# Designing a minibinder for a Rhodococcus MarR family regulator

The starting design was a two-helix, 66-residue minibinder, modelled against a putative MarR family transcriptional regulator from Rhodococcus.

Target sequence: MKYATAGERSVGKSDSGILDASLTTALVRAARMAAAAAEKTLAAENLTLDHWMTLEALASTEGLTMAELRDRTGTPAPTLTRVADKLVSLALIYREVGEDDRRKVRVFLSSRGKSLHKRVAADIRVAEESWLTSKEEVKLREGLRPCAPFR

Starting design: NPPTPAEKAAIDQDIANFEDGIEILTKKLDKLDAIASDDRKKIFIFSGLLELFQIRLANARRARAQ

The two are predicted to dock like this:
């Protein structure tokens, strides 16, 4: 058996000098390592990964409210407000008041935002190709999709 | 409440996706040498993903058995 009993880890699988104290730590570390190339590209644009999460959500669905952005990105509301303000100041996104409900403000990618998103997304894809085939990437991404609650 | 037939089908698809991901991640990890510095970053990424997929698979199987 490759894995030890519950609460133990196989020395052969995790014995690289890398010991995870908790699942939370393992996931955060994995995300930081996976995001490193994107963070480097984004830093040249004076952007962080939090900004990228917003740009990515807007690239896949136009016209999101702040509440929808929060739900899609997992970004806490105060942070998301700062993120959106910075992106507006850089002309990467813009806000529009809805014609049907003036209390509903929706956020959109600008033309410049679409161009930046396309460039950074391409850099991320090139970096991922060094360690994942396209088929593997699609399969892993499918397993990472949020499961909608049943009922 | 047990899952409906439609919910069971969705859970079965999730299970298949998690099993496929675990297979990919296991094969990737089997090829990596923890001592090689070029591989350490990949080991962090794949190990974290593998743990997540294993938990998601266990949860999906539990939901399916109801």
């Amino acid at each position: 058996m490759k894995y030890a009993t519950a609460g133990e880890r196989s020395v052969g699988k995790s014995d690289s000098g890398i010991l995870d104290a908790s699942l939370t730590t393992a996931l955060v570390r994995a995300a930081r390592m996976a995001a490193a190339a994107a963070e480097k590209t984004l830093a040249a644009e004076n952007l962080t990964l939090d900004h990228w999460m917003t740009l990515e959500a807007l690239a896949s669905t136009e016209g999101l409210t702040m509440a929808e952005l929060r739900d899609r990105t997992g970004t806490p509301a105060p942070t998301l407000t700062r993120v959106a303000d910075k992106l507006v100041s850089l002309a990467l996104i813009y806000r529009e008041v809805g014609e049907d409900d003036r209390r509903k403000v929706r956020v959109f990618l600008s033309s410049r935002g679409k161009s930046l998103h396309k460039r950074v997304a391409a850099d991320i894809r090139v970096a991922e190709e060094s360690w994942l085939t396209s088929k593997e990437e699609v399969k892993l991404r499918e397993g990472l999709r949020p499961c909608a609650p049943f009922r | 409440n047990p899952p409906t037939p439609a919910e069971k089908a969705a859970i079965d698809q999730d299970i298949a996706n998690f099993e496929d991901g675990i297979e990919i991640l296991t094969k990737k990890l089997d090829k990596l040498d923890a001592i090689a510095s070029d591989d350490r970053k990949k080991i962090f990424i794949f190990s974290g993903l593998l743990e997540l997929f294993q938990i998601r698979l266990a949860n999906a199987r539990r939901a399916r058995a109801q």

The binder's first helix lay along target residues 131–151, with salt bridges from binder D20 to target K139 and binder K28 to target E136. The second helix set hydrophobic side chains against target L23, L27, M33, W131, L140 and L144, while binder R56 hydrogen-bonded to the target backbone at G143, L144 and R145.

All structures and binding effects here are computed estimates that only experiments could confirm. Each trial was built on the running best and compared with it, and all mutations were in the binder.

## Trial 1: I55F

I55F made predicted binding much stronger and became the running best. Both side chains packed against target L23, but the larger ring may have covered that leucine better. Binder R56 lost its hydrogen bond to target L144 along the way.

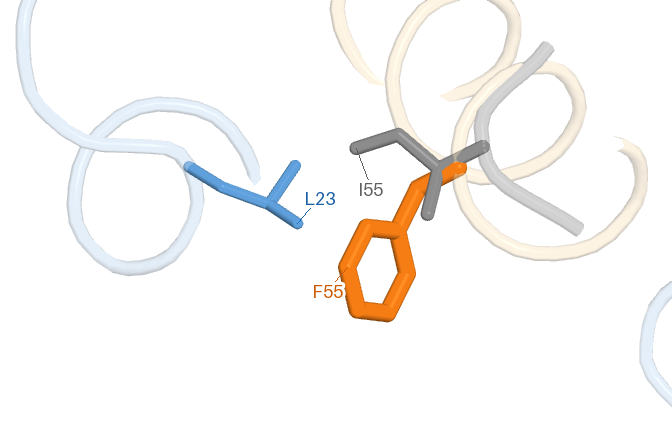
I55F beside target L23, with the old side chain gray, the new one orange and target residues blue. The close-ups each come from a single predicted structure, whose polar contacts are dashed; some don't hold up in repeat predictions, and the text doesn't count them.

## Trial 2: R56K

The predicted effect of R56K was negative, and it was dropped. Arginine had hydrogen-bonded to the backbone of target G143 and R145, whereas lysine only grazed that stretch. Losing those bonds probably explained the setback.

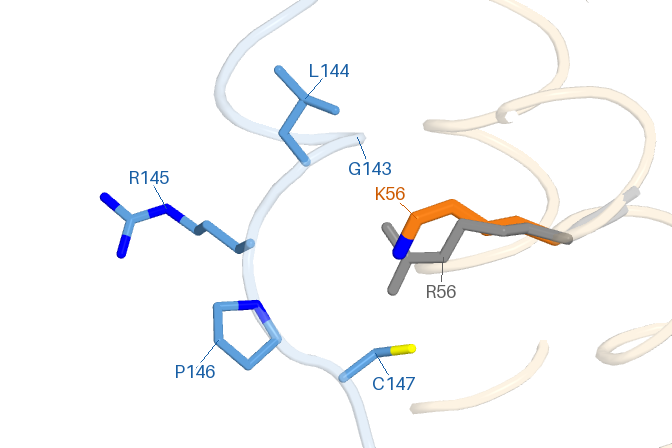
R56K with target residues G143 through C147.

## Trial 3: N1F, D20Y, F53W

Together, N1F, D20Y and F53W gave much weaker predicted binding and were discarded. No reliable pose emerged. Binder N1 had no steady contact to lose, but D20 had paired with target K139, and F53 had packed against target L140, G143 and L144. Disturbing either site could have mattered.

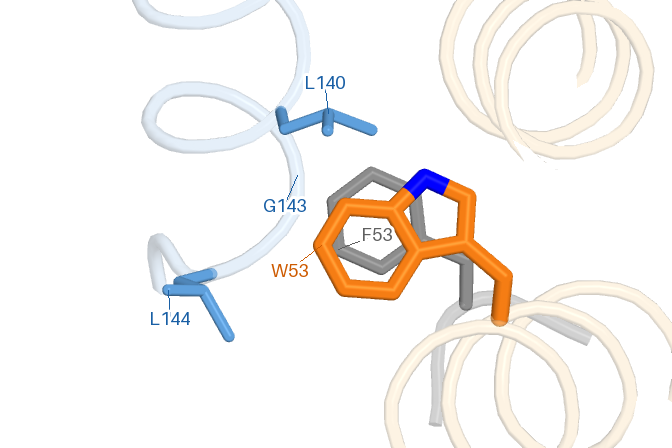
F53W with target L140, G143 and L144.

## Trial 4: A9V, A36G, R62K

A9V, A36G and R62K left predicted binding about the same, so the running best stood. None of these positions touched the target steadily before or after.

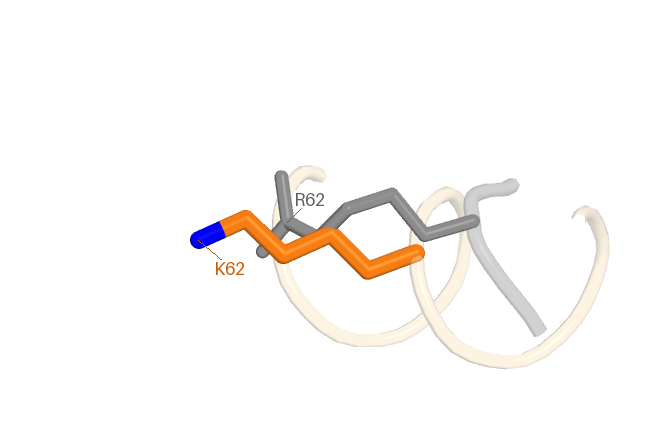
R62K, with no target residue near enough to draw.

## Trial 5: K42E, L50Y, E51A

Predicted binding was weaker with K42E, L50Y and E51A, which were not kept. Binder residue 42 stayed against target W131 but lost a hydrogen bond to the target S130 backbone. Alanine at 51 gave up a salt bridge to target R9, and residue 50 remained marginal. The pose shifted, perhaps because those polar links were gone.

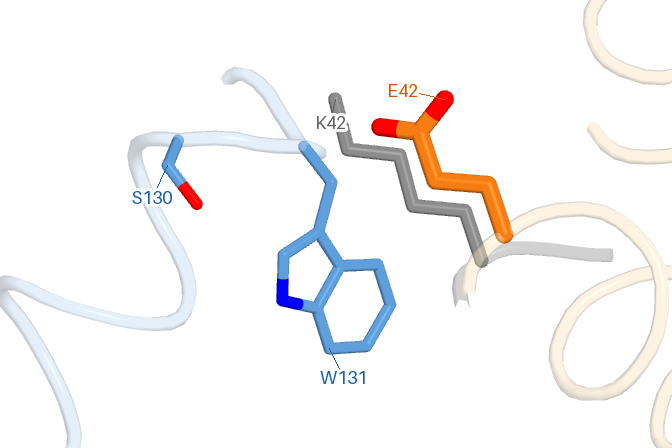
K42E with target S130 and W131.

## Trial 6: N17Q, L49F, R56E

N17Q, L49F and R56E had a strongly negative predicted effect and were rejected. The complex could not be modelled with confidence. Binder N17 had rested on target E142, and L49 had brushed target L144. Glutamate at 56 could not donate arginine's hydrogen bonds to the target backbone, making it a plausible but unisolated cause.

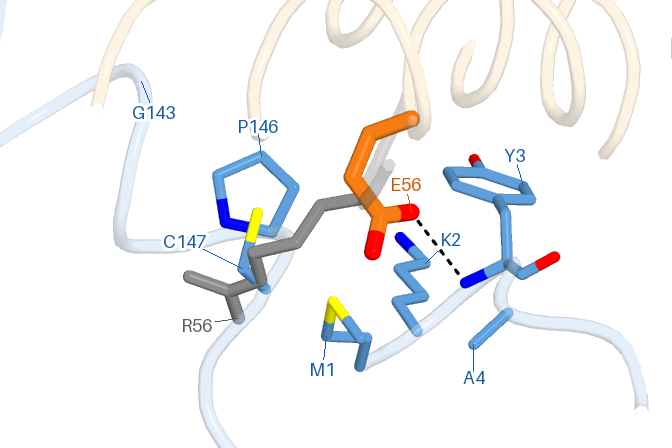
R56E with target M1 through A4, G143, P146 and C147.

## Trial 7: A9V, F18L, R56K

With A9V, F18L and R56K, predicted binding was stronger, and all three entered the running best. Binder V9 made no steady contact, while L18 kept phenylalanine's contact with target G143 but not C147. Unlike in trial 2, K56 hydrogen-bonded to the backbone of target G143, L144 and R145. The smaller residue at 18 may have let lysine settle there, though no mutation could be credited alone.

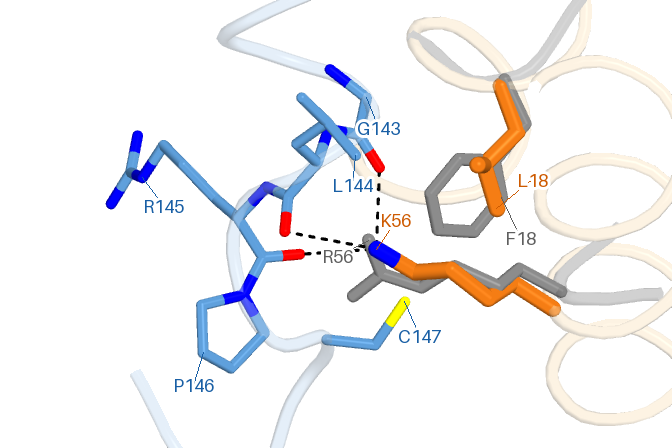
R56K and F18L with target residues G143 through C147.

## Trial 8: K28R, A36G, K42L

The predicted effect of K28R, A36G and K42L was positive, and this variant became the running best. Binder R28 preserved lysine's salt bridge to target E136 and hydrogen bond to the target W131 backbone. L42 packed on that tryptophan as lysine had, and loop residue 36 made no steady contact. Leucine may have suited the aromatic ring better, but the unchanged contacts did not explain the gain.

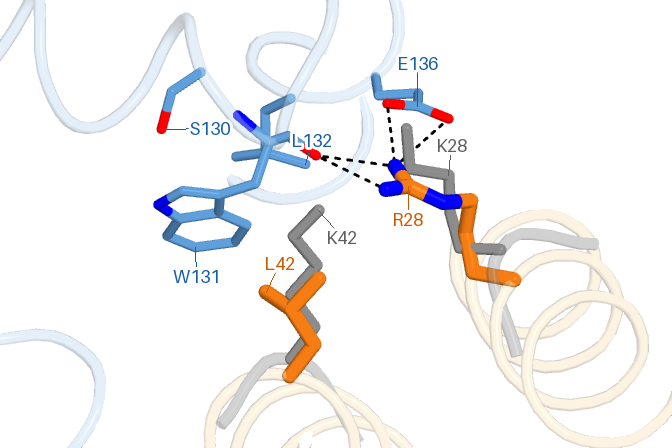
K28R and K42L with target S130, W131, L132 and E136.

## Trial 9: P2S, D20Y, L49Y

P2S, D20Y and L49Y weakened predicted binding sharply and were set aside. Binder Y20 packed against target K139 but could not replace aspartate's salt bridge. Y49 only skimmed target L144, and residue 2 still had no steady contact. The lost charge pair was one likely cost, and a hydroxyl near the target's leucines may have been another.

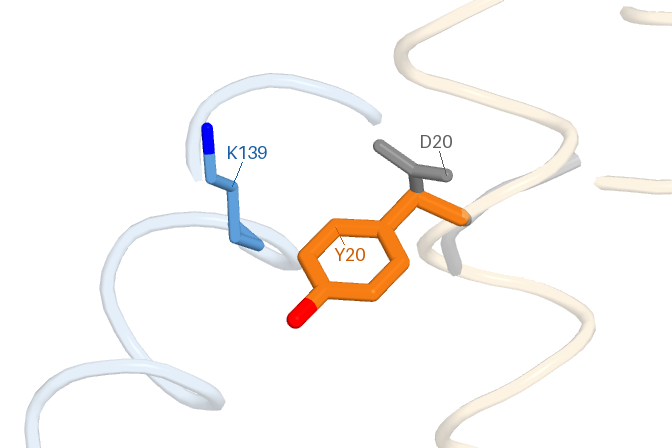
D20Y beside target K139.

## Trial 10: L42F, F55Y, K56I

Predicted binding became much weaker with L42F, F55Y and K56I, so none was retained. Binder F42 and Y55 still met target W131 and L23, respectively. I56, with no side-chain donor, traded the backbone hydrogen bonds for packing on target P146. The pose moved, and binder D14 lost its hydrogen bond to target A148, suggesting a loosened hold on this loop.

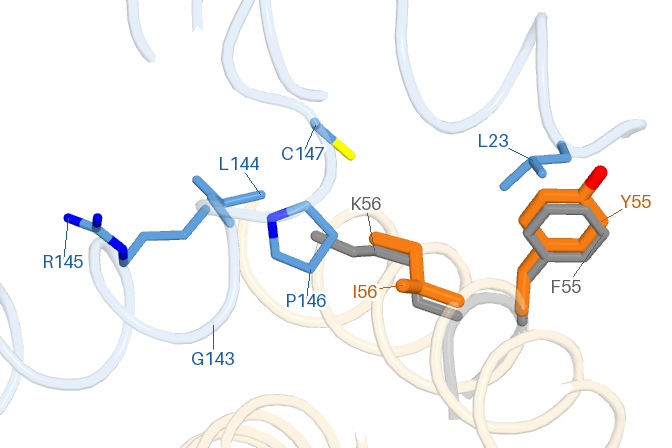
K56I and F55Y with target L23 and G143 through C147.

## Trial 11: R28K, K41P, F44E

R28K, K41P and F44E had a negative predicted effect, leaving the running best in place. Binder K28 kept its polar contacts but no longer packed on target E136, and P41 still touched target M33. Where F44 had spanned target I18, R29 and M33, glutamate reached only M33. Reduced packing, or proline straining the helix, could have been responsible.

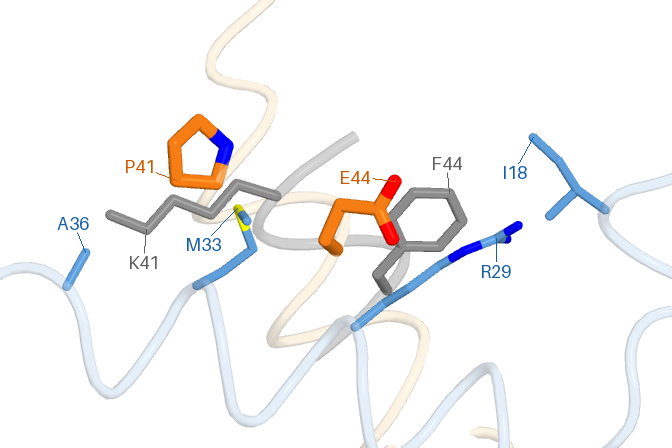
F44E and K41P with target I18, R29, M33 and A36.

## Trial 12: K41I

K41I gave weaker predicted binding and was not adopted. Isoleucine packed on target M33 just as lysine had. Elsewhere, binder F46 moved from target W131 to L132, R28 stopped packing on target E136, and I24 gained contact with target L140. These small rearrangements offered no clear explanation.

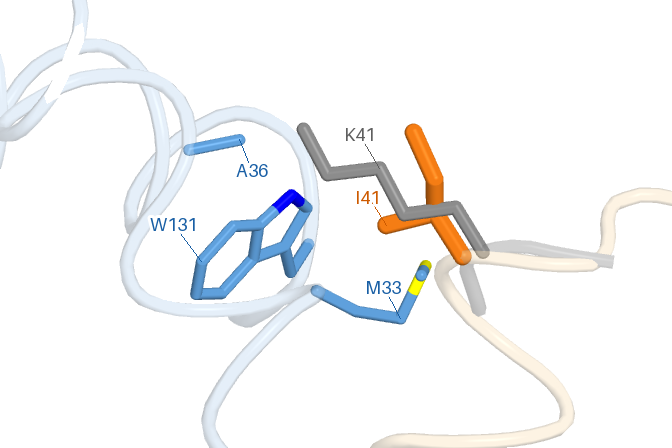
K41I with target M33, A36 and W131.

## Trial 13: F53R

The predicted effect of F53R was strongly negative, and phenylalanine stayed. Its ring had sat against target L140, G143 and L144, whereas the variant had no dependable pose. Burying a charge on that nonpolar patch was probably costly.

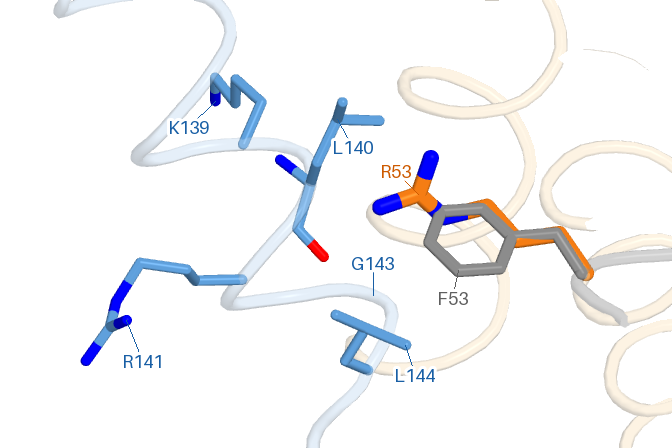
F53R laid onto the earlier design's pose, with target K139, L140, R141, G143 and L144.

## Trial 14: D33N, L42K, F44E

D33N, L42K and F44E made predicted binding weaker and were dropped. Binder residue 33 had no steady contact in either form, and K42 still packed on target W131. E44 touched target R29 and M33 but lost I18 and formed no salt bridge with the arginine. As in trial 11, this hinted that the ring at 44 was useful.

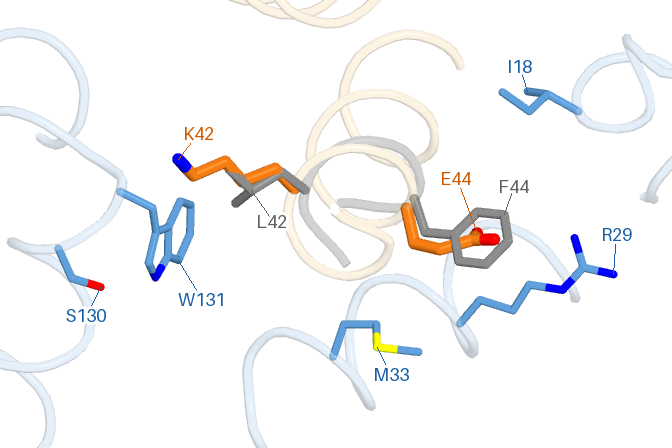
F44E and L42K with target I18, R29, M33, S130 and W131.

## Trial 15: F53W

Predicted binding was far weaker with F53W alone, and it was rejected. Tryptophan met the same target residues, L140, G143 and L144, but binder L18 lost contact with target G143. The larger ring may have crowded the site. Together with F53R, this suggested that both size and polarity mattered here.

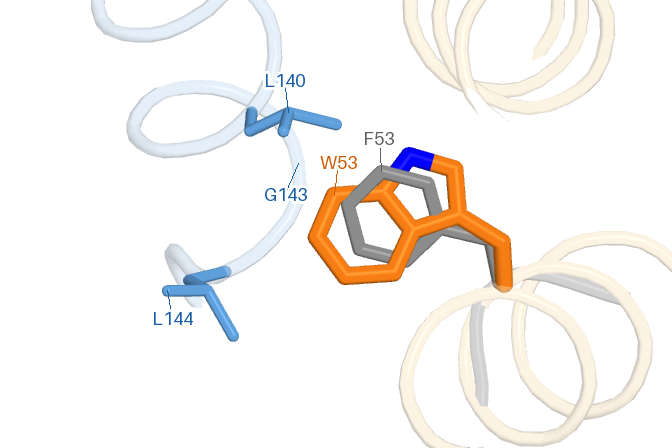
F53W against target L140, G143 and L144.

## Trial 16: N1S

N1S had an essentially neutral predicted effect and was not carried forward. Neither side chain at the binder's N-terminus contacted the target steadily.

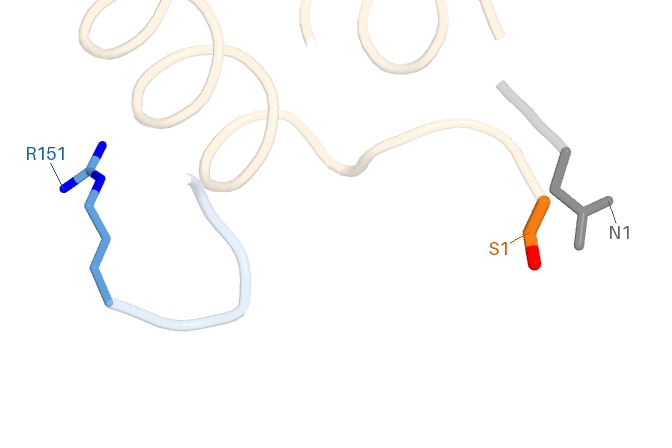
N1S near target R151.

## Trial 17: L29M, I45S, G48S

L29M, I45S and G48S produced much weaker predicted binding and were discarded. No convincing pose was found. Binder L29 had packed on target Y3, I45 had sat against target M33, A34 and W131, and G48 had lightly touched target A26, L27 and A30. Serine may have been too small and polar at 45, or too bulky at 48.

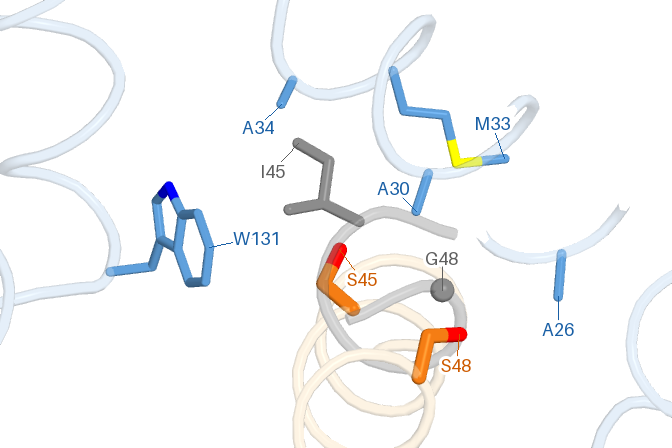
I45S and G48S with target A26, A30, M33, A34 and W131.

## The final design

The overall best came from trial 8 and carried A9V, F18L, K28R, A36G, K42L, I55F and R56K. Its interface was modelled confidently, and its predicted binding was much stronger than the starting design's.

Final sequence: NPPTPAEKVAIDQDIANLEDGIEILTKRLDKLDAIGSDDRKLIFIFSGLLELFQFKLANARRARAQ

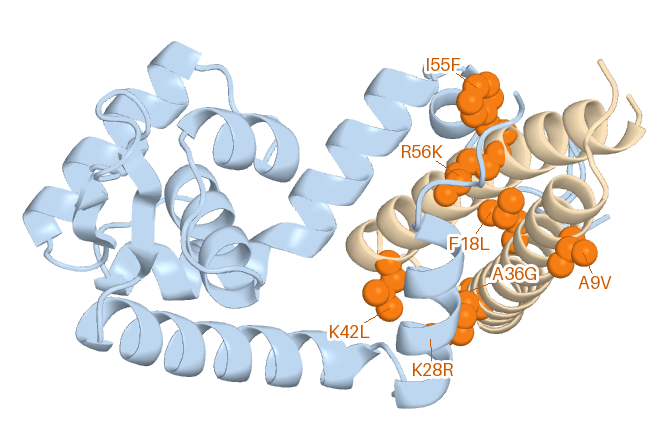
The final complex, with the target pale blue, the binder pale orange and side chains that differ from the start as orange spheres.

## What this target wants

The predictions favored a hydrophobic second helix. The clearest evidence was for binder F55 against target L23 and binder F53 against target L140, G143 and L144. Grouped mutations also supported binder F44 across target I18, R29 and M33, and nonpolar I45 and L42 beside target W131.

Around that core, the favored designs kept an acid at binder position 20 for target K139 and a base at 28 for target E136. Position 56 suited a long hydrogen-bond donor reaching the target's G143–R145 backbone, although lysine's success depended on the accompanying mutations.

The predictions argued against arginine or tryptophan at binder position 53 and isoleucine at 41. Less directly, they disfavored tyrosine at 20, glutamate at 44, serine at 45 or 48, and side chains at 56 that cannot donate hydrogen bonds. Changes confined to positions away from the interface made little predicted difference.